# Exploring a minibinder for a DUF2508 protein

The target is a DUF2508 domain-containing protein from Bacillota.

Target sequence: MAKKCNGDRPKKDDKSILKEIEEAKEELQIAEKAFQWAKNEPEEIDAAIARLEAAMIRYNVLIRKAKDMGIKKEIWPQ

Starting binder: SEEKEVKRFIKSAERKAEKISDDGPFDLELIKEIVKLFRRFRSRKWSPKLWARLKSAIRQIIKQLIQALLSRPPD

Here is the predicted structure of the unmutated complex.
Amino acid sequence: MAKKCNGDRPKKDDKSILKEIEEAKEELQIAEKAFQWAKNEPEEIDAAIARLEAAMIRYNVLIRKAKDMGIKKEIWPQ
Amino acid sequence: SEEKEVKRFIKSAERKAEKISDDGPFDLELIKEIVKLFRRFRSRKWSPKLWARLKSAIRQIIKQLIQALLSRPPD
């Protein structure tokens, strides 16, 4: 019998991506709160926007990766 | 005027955020557009009124981004 093809096993990597998503979601929320507390000064605004940018991109990338892996039901609230 | 530019930016970003779907291609384009608009205004000082509006818009965009990208069922 053909044992596991390369990389086709759903693994603990699925749980690892879900953990990364939760961490990225938390960072995105933290970055948004940091923006809310940032002073109305160009340097602080630039830093807060850069943090938001990075958090948004990472969250989006991880969510897309999880959807491509078919990991939808485990992160949906019921 | 600066206020008019910010209002247009906020309205555009809110409209695009409502269009976020779980398909993903729009997600990346929306994020790139949001970043581009922020970079356009990053070196400007903001009146307290515009600053408050920007913070409110950012909060709503991030909230919708998180909800839409999860593809969660409504209930």

All structures and binding effects here are model predictions, and experiments might show something different.

## Arginine 42 to histidine, lysine 45 to tyrosine, isoleucine 58 to tryptophan

In the starting binder, these residues touch target Asp46, Pro42 and Phe35, respectively. Would the swaps make the complex more or less stable?

Far less stable, by prediction. No reliable pose emerges, so contacts cannot explain the loss.

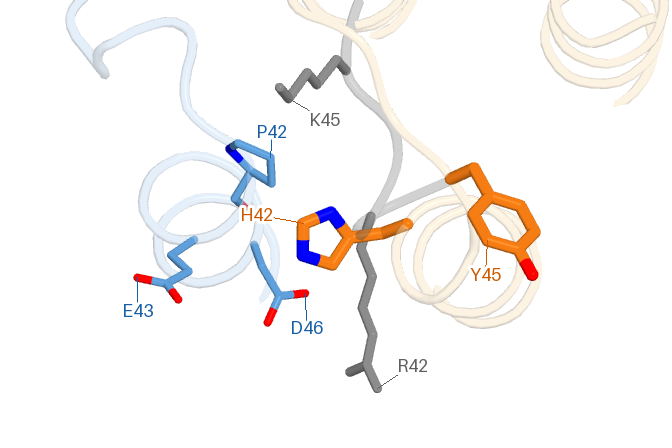
Arginine 42 to histidine and lysine 45 to tyrosine, with old side chains gray, new ones orange, and target Pro42, Glu43 and Asp46 blue. Throughout, dashed lines are the polar contacts of just the one model drawn; the text goes by what most predictions agree on, which may be fewer bonds.

## Phenylalanine 38 to tyrosine, leucine 54 to glycine

Binder Phe38 rests against target Ile49, and binder Leu54 against target Phe35. Do these swaps weaken binding?

Predicted binding is about equivalent. In a shifted pose, the tyrosine touches target Ile45 and Ile49, perhaps offsetting the contact that glycine gives up.

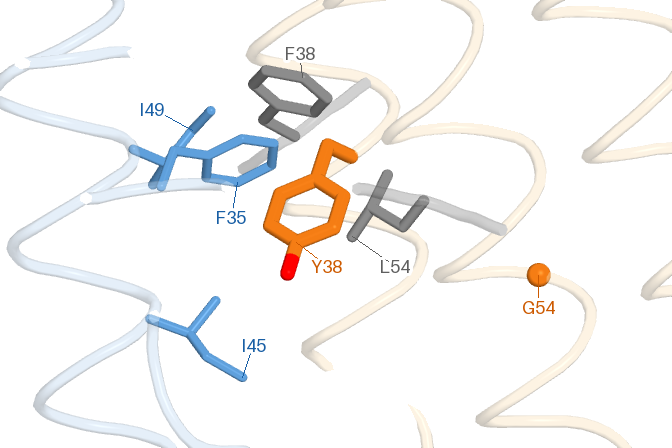
Phenylalanine 38 to tyrosine and leucine 54 to glycine, with target Phe35, Ile45 and Ile49.

## Lysine 55 to leucine, isoleucine 58 to glutamine, leucine 70 to phenylalanine

The lysine hydrogen-bonds to target Gln36 and, like the isoleucine, touches Phe35. Binder Leu70 only grazes the target. Is binding preserved?

Essentially, the model says. The pose shifts, positions 55 and 58 still meet target Phe35, and the phenylalanine reaches target Lys25, Leu28, Gln29 and Tyr59. Added packing may balance lost hydrogen bonds.

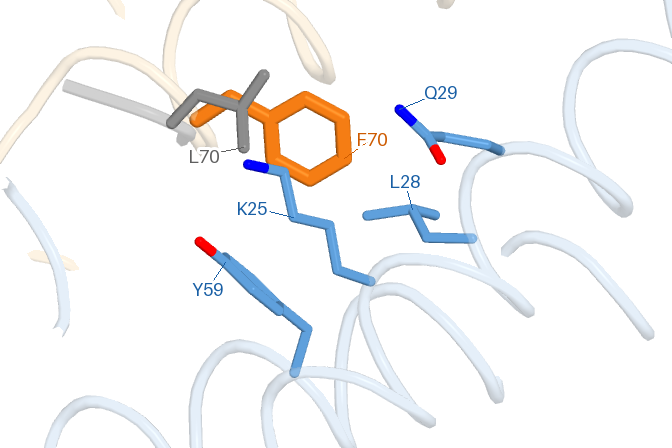
Leucine 70 to phenylalanine, with target Lys25, Leu28, Gln29 and Tyr59.

## Arginine 42 to aspartate, lysine 55 to tyrosine, isoleucine 66 to lysine

The arginine meets target Asp46, the lysine Phe35 and Gln36, and the isoleucine Lys25, Leu28 and Gln29. Would stability rise or fall?

Predicted stability falls sharply, leaving no dependable pose. Like charges placed near target Asp46 and Lys25 may contribute.

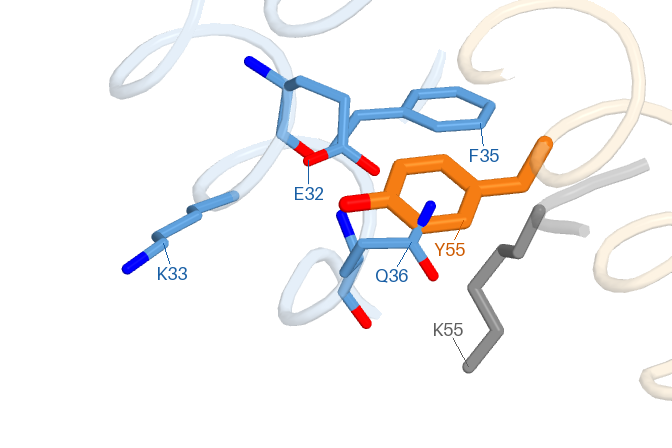
Lysine 55 to tyrosine, overlaid on the earlier pose, with target Glu32, Phe35 and Gln36.

## Leucine 28 to proline, lysine 36 to asparagine, leucine 70 to tyrosine

Binder Leu28 touches target Arg64, while the other two make little contact. Is this candidate a weaker binder?

No, it is computed to be comparable. The proline skims target Asn60, the asparagine stays free, and the tyrosine meets target Pro77, possibly an even trade.

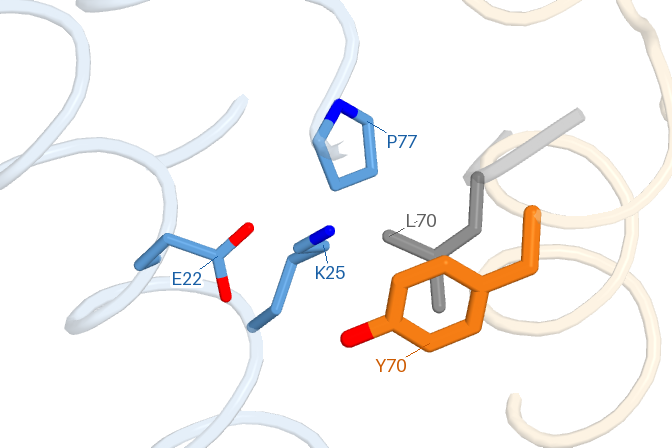
Leucine 70 to tyrosine, with target Glu22, Lys25 and Pro77.

## Alanine 52 to proline

Binder Ala52, in the third helix, has no steady target contact. Does binding hold up?

No, predicted binding is reduced. Proline makes no contact either, but may distort the helix: farther along it, binder Ile62 and Ile66 lose some packing.

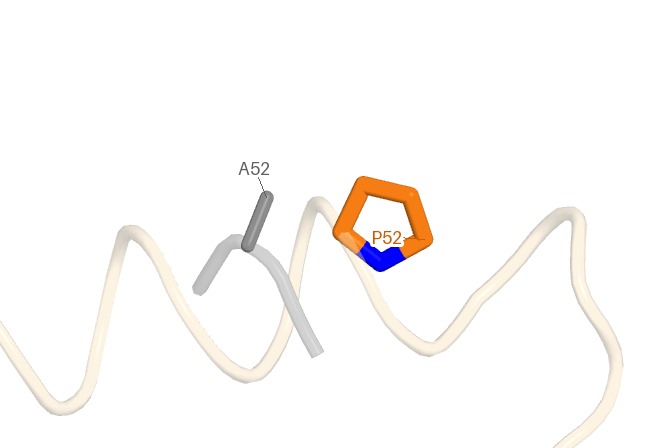
Alanine 52 to proline, with no target residue close enough to draw.

## Tryptophan 46 to phenylalanine, leucine 69 to glutamate

The tryptophan, in a loop, makes a backbone hydrogen bond to target Asn40, and the leucine touches target Tyr59. Would the complex gain or lose stability?

It is modelled as about equally stable. The phenylalanine keeps the bond, which probably needs no particular side chain, and the glutamate finds target Ile63 and Lys73.

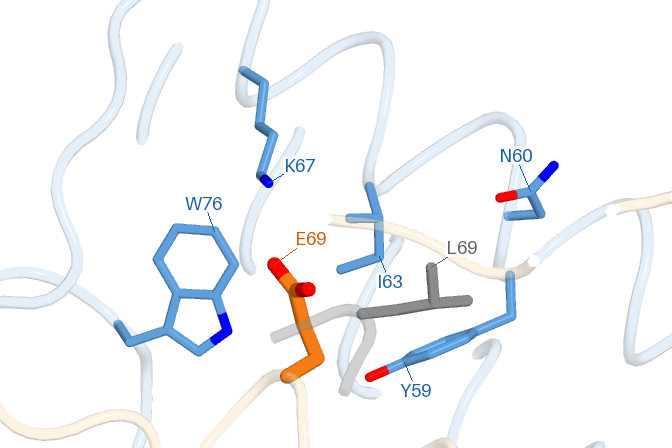
Leucine 69 to glutamate, with target Tyr59, Ile63 and Lys67.

## Leucine 70 to aspartate

The starting design is still the running best, and its Leu70, late in the third helix, brushes target Tyr59, Ile63 and Trp76. Does aspartate weaken binding?

Predicted binding is stronger, in fact, and this becomes the running best. The aspartate forms a salt bridge with target Lys25, likely worth more than leucine's glancing contacts. Binder Arg59 also pairs with target Glu32.

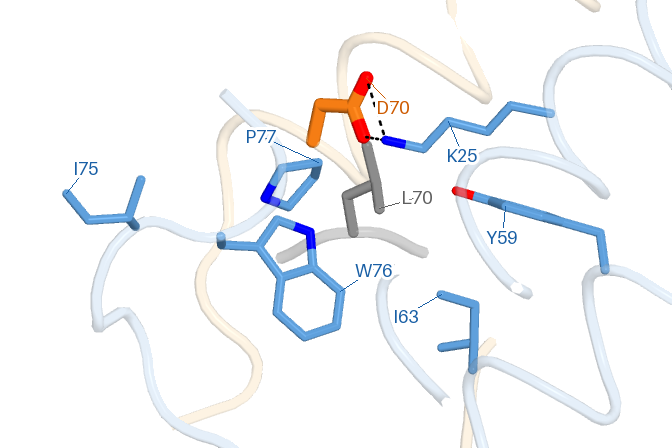
Leucine 70 to aspartate, with target Lys25, Tyr59, Ile63 and Trp76.

## Proline 73 to alanine, proline 74 to asparagine

In the binder's tail, the first proline touches target Lys73, and the second Lys67 and Trp76. Is binding retained?

Yes, the prediction is essentially unchanged. The alanine meets target Gln78 and the asparagine has no steady partner, suggesting these tail contacts are replaceable here.

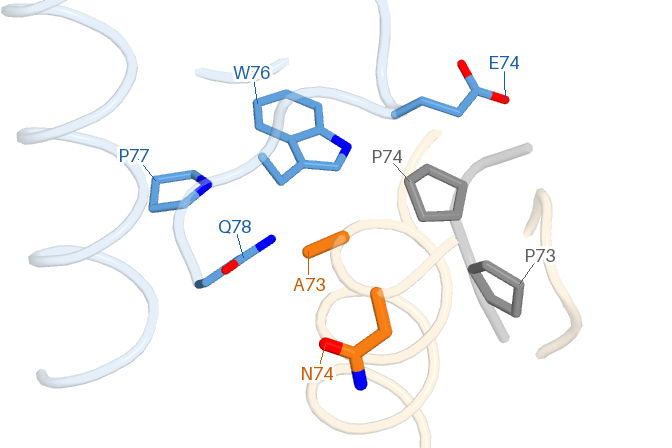
Proline 73 to alanine and proline 74 to asparagine, with target Trp76, Pro77 and Gln78.

## Tryptophan 51 to isoleucine

Binder Trp51, in the third helix, lies against target Phe35, Lys39, Asn40 and Ile45. Would isoleucine make the complex more or less stable?

Less stable, the model predicts. Of those partners it keeps only Asn40 and Ile45, probably because it spans less surface in this pose.

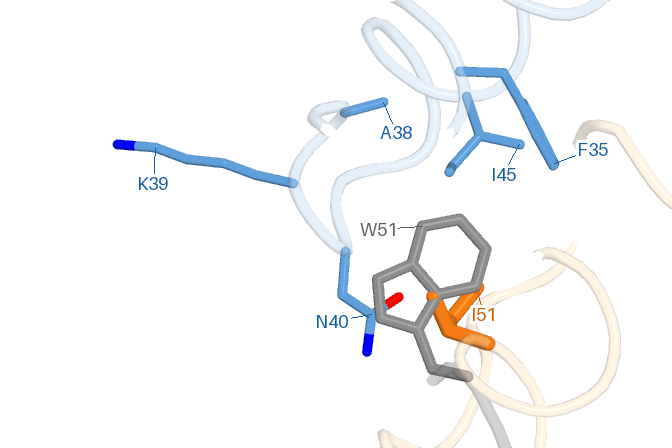
Tryptophan 51 to isoleucine, with target Phe35, Lys39, Asn40 and Ile45.

## Isoleucine 20 to valine, serine 43 to isoleucine

Binder Ile20 lies off the interface, and binder Ser43 just reaches target Pro42. Do these swaps weaken binding?

Yes, by prediction. Neither new residue holds the target, but the pose shifts and binder Arg42 loses its salt bridge to target Asp46, suggesting an indirect effect.

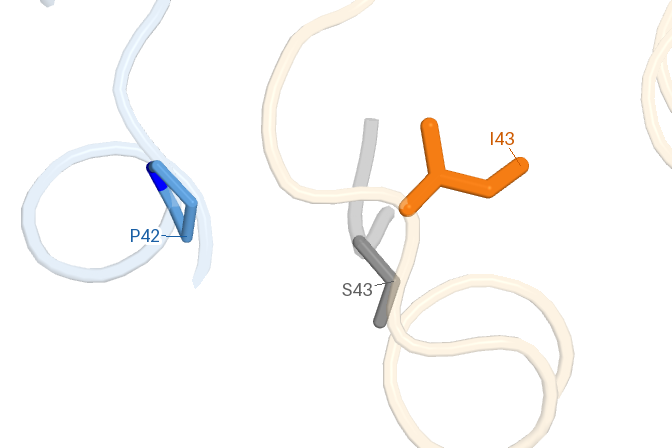
Serine 43 to isoleucine, with target Pro42.

## Lysine 32 to alanine, valine 35 to isoleucine, tryptophan 51 to isoleucine

The lysine has no steady partner, the valine touches target Glu53, and the tryptophan covers the patch around target Phe35. Is binding preserved?

Preserved and improved in the model, so all three join Asp70 in the running best. Binder Ile35 reaches target Met56 and Ile57, and binder Ile51 now retains target Phe35. Since the swap at 51 hurts alone, its companions probably supply the gain, perhaps through hydrophobic packing at 35.

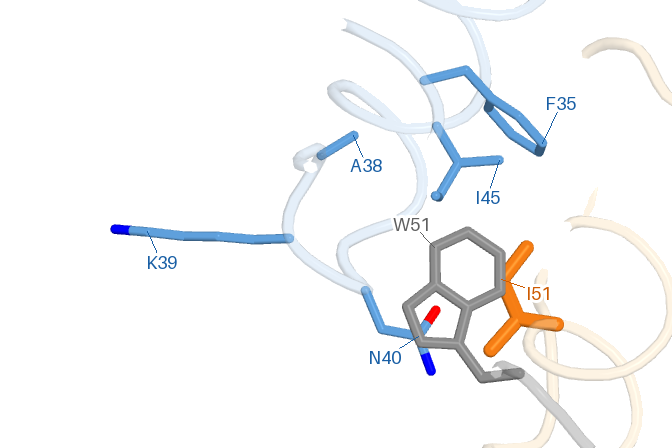
Tryptophan 51 to isoleucine, with target Phe35, Asn40 and Ile45.

## Arginine 59 to proline

Binder Arg59 forms a salt bridge with target Glu32 and touches Gln36. Would stability go up or down?

Computed stability drops steeply. Proline touches both partners but has no charge to pair, and it likely strains the middle of the third helix.

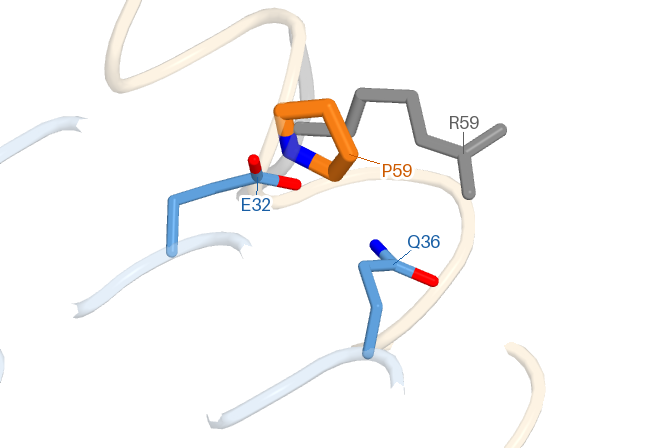
Arginine 59 to proline, with target Glu32 and Gln36.

## Arginine 59 to histidine, aspartate 75 to glutamine

The arginine pairs with target Glu32, while the terminal aspartate has no steady contact. Is this candidate weaker?

Yes, it is expected to be. The glutamine stays free, and the shorter, mostly neutral histidine hydrogen-bonds to target Glu32, probably a poor substitute for the salt bridge.

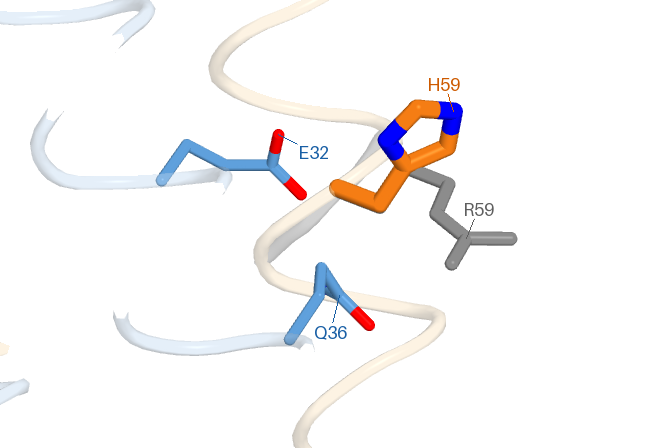
Arginine 59 to histidine, with target Glu32 and Gln36.

## Alanine 52 to proline, arginine 72 to leucine

The alanine has no steady partner, and the arginine, in the tail, grazes target Lys73. Is binding maintained?

Predicted binding improves, and both swaps enter the running best. The new residues only skim the target, but binder Phe38 gains target Ile49, and binder Phe41 gains target Phe35 and Ile45. Proline alone hurts the starting design, so the leucine or the intervening swaps may permit this repacking.

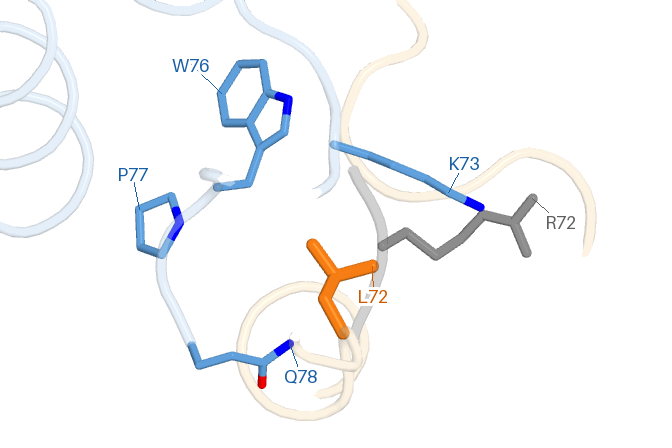
Arginine 72 to leucine, with target Lys73, Trp76, Pro77 and Gln78.

## Leucine 28 to tryptophan, isoleucine 62 to leucine, leucine 69 to phenylalanine

The first touches target Ile63, Arg64 and Lys67, the second Glu32 and Leu52, and the third Lys25 and Tyr59. Would the complex be more or less stable?

Much less stable, by prediction. The tryptophan keeps its partners, the leucine trades some and the phenylalanine adds more, but backbone hydrogen bonds to target Tyr59 and Lys67 disappear. Extra bulk may displace the binder loop that makes them.

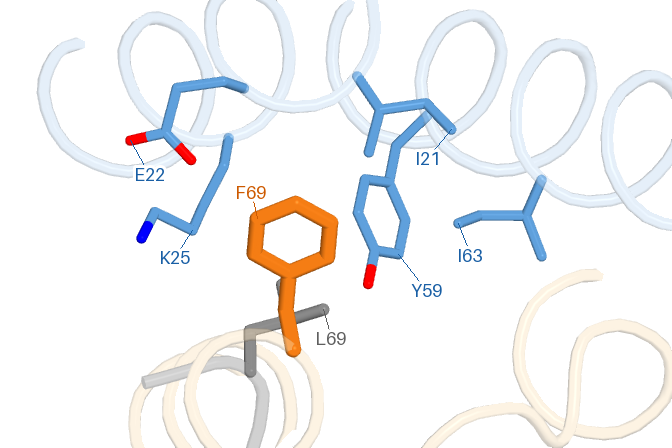
Leucine 69 to phenylalanine, with target Ile21, Glu22, Lys25, Tyr59 and Ile63.

## Proline 73 to alanine

Binder Pro73 now has no steady target contact. Does alanine weaken binding?

Yes, in the model. It brushes target Leu18, Ile21 and Lys72, while distant binder Arg42 loses its salt bridge to target Asp46. Local contacts do not explain the decline.

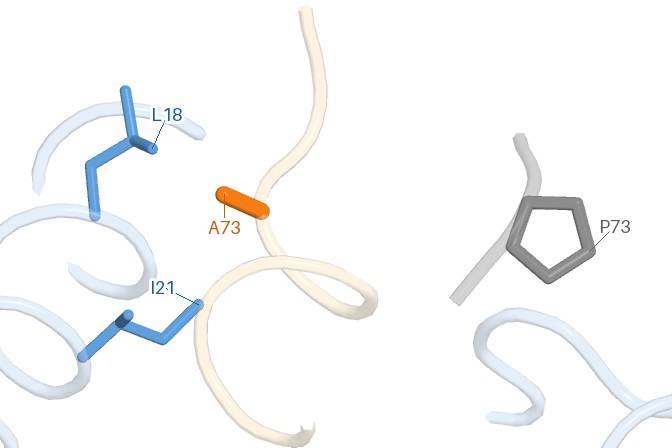
Proline 73 to alanine, with target Leu18 and Ile21.

## Which design comes out best?

The best carries lysine 32 to alanine, valine 35 to isoleucine, tryptophan 51 to isoleucine, alanine 52 to proline, leucine 70 to aspartate and arginine 72 to leucine. Its predicted binding is far better than the starting design's, with a confidently modelled interface.

Its sequence: SEEKEVKRFIKSAERKAEKISDDGPFDLELIAEIIKLFRRFRSRKWSPKLIPRLKSAIRQIIKQLIQALDSLPPD

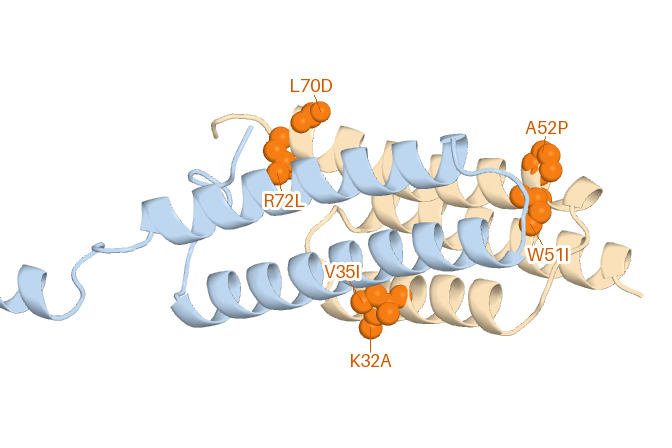
The whole complex, with the target pale blue, the binder pale orange and the swapped side chains as orange spheres.

## What does this target want from a binder?

The predictions favor a hydrophobic face built from two helices. Binder Ile31, Ile34, Ile35, Phe38, Phe41, Ile58, Ile62 and Leu65 cover target Phe35, Ile49, Leu52, Met56, Ile57 and Tyr59.

Around that face they favor complementary polar groups: arginines at binder 39, 42 and 59 for target Glu53, Asp46 and Glu32, aspartate at 70 for target Lys25, and lysine at 55 for hydrogen bonds around target Gln36.

They disfavor proline at binder 59, and combinations that replace the arginine at 42 or 59 or put large rings at both 28 and 69. Isoleucine at 51 and proline at 52 are favored only alongside other swaps.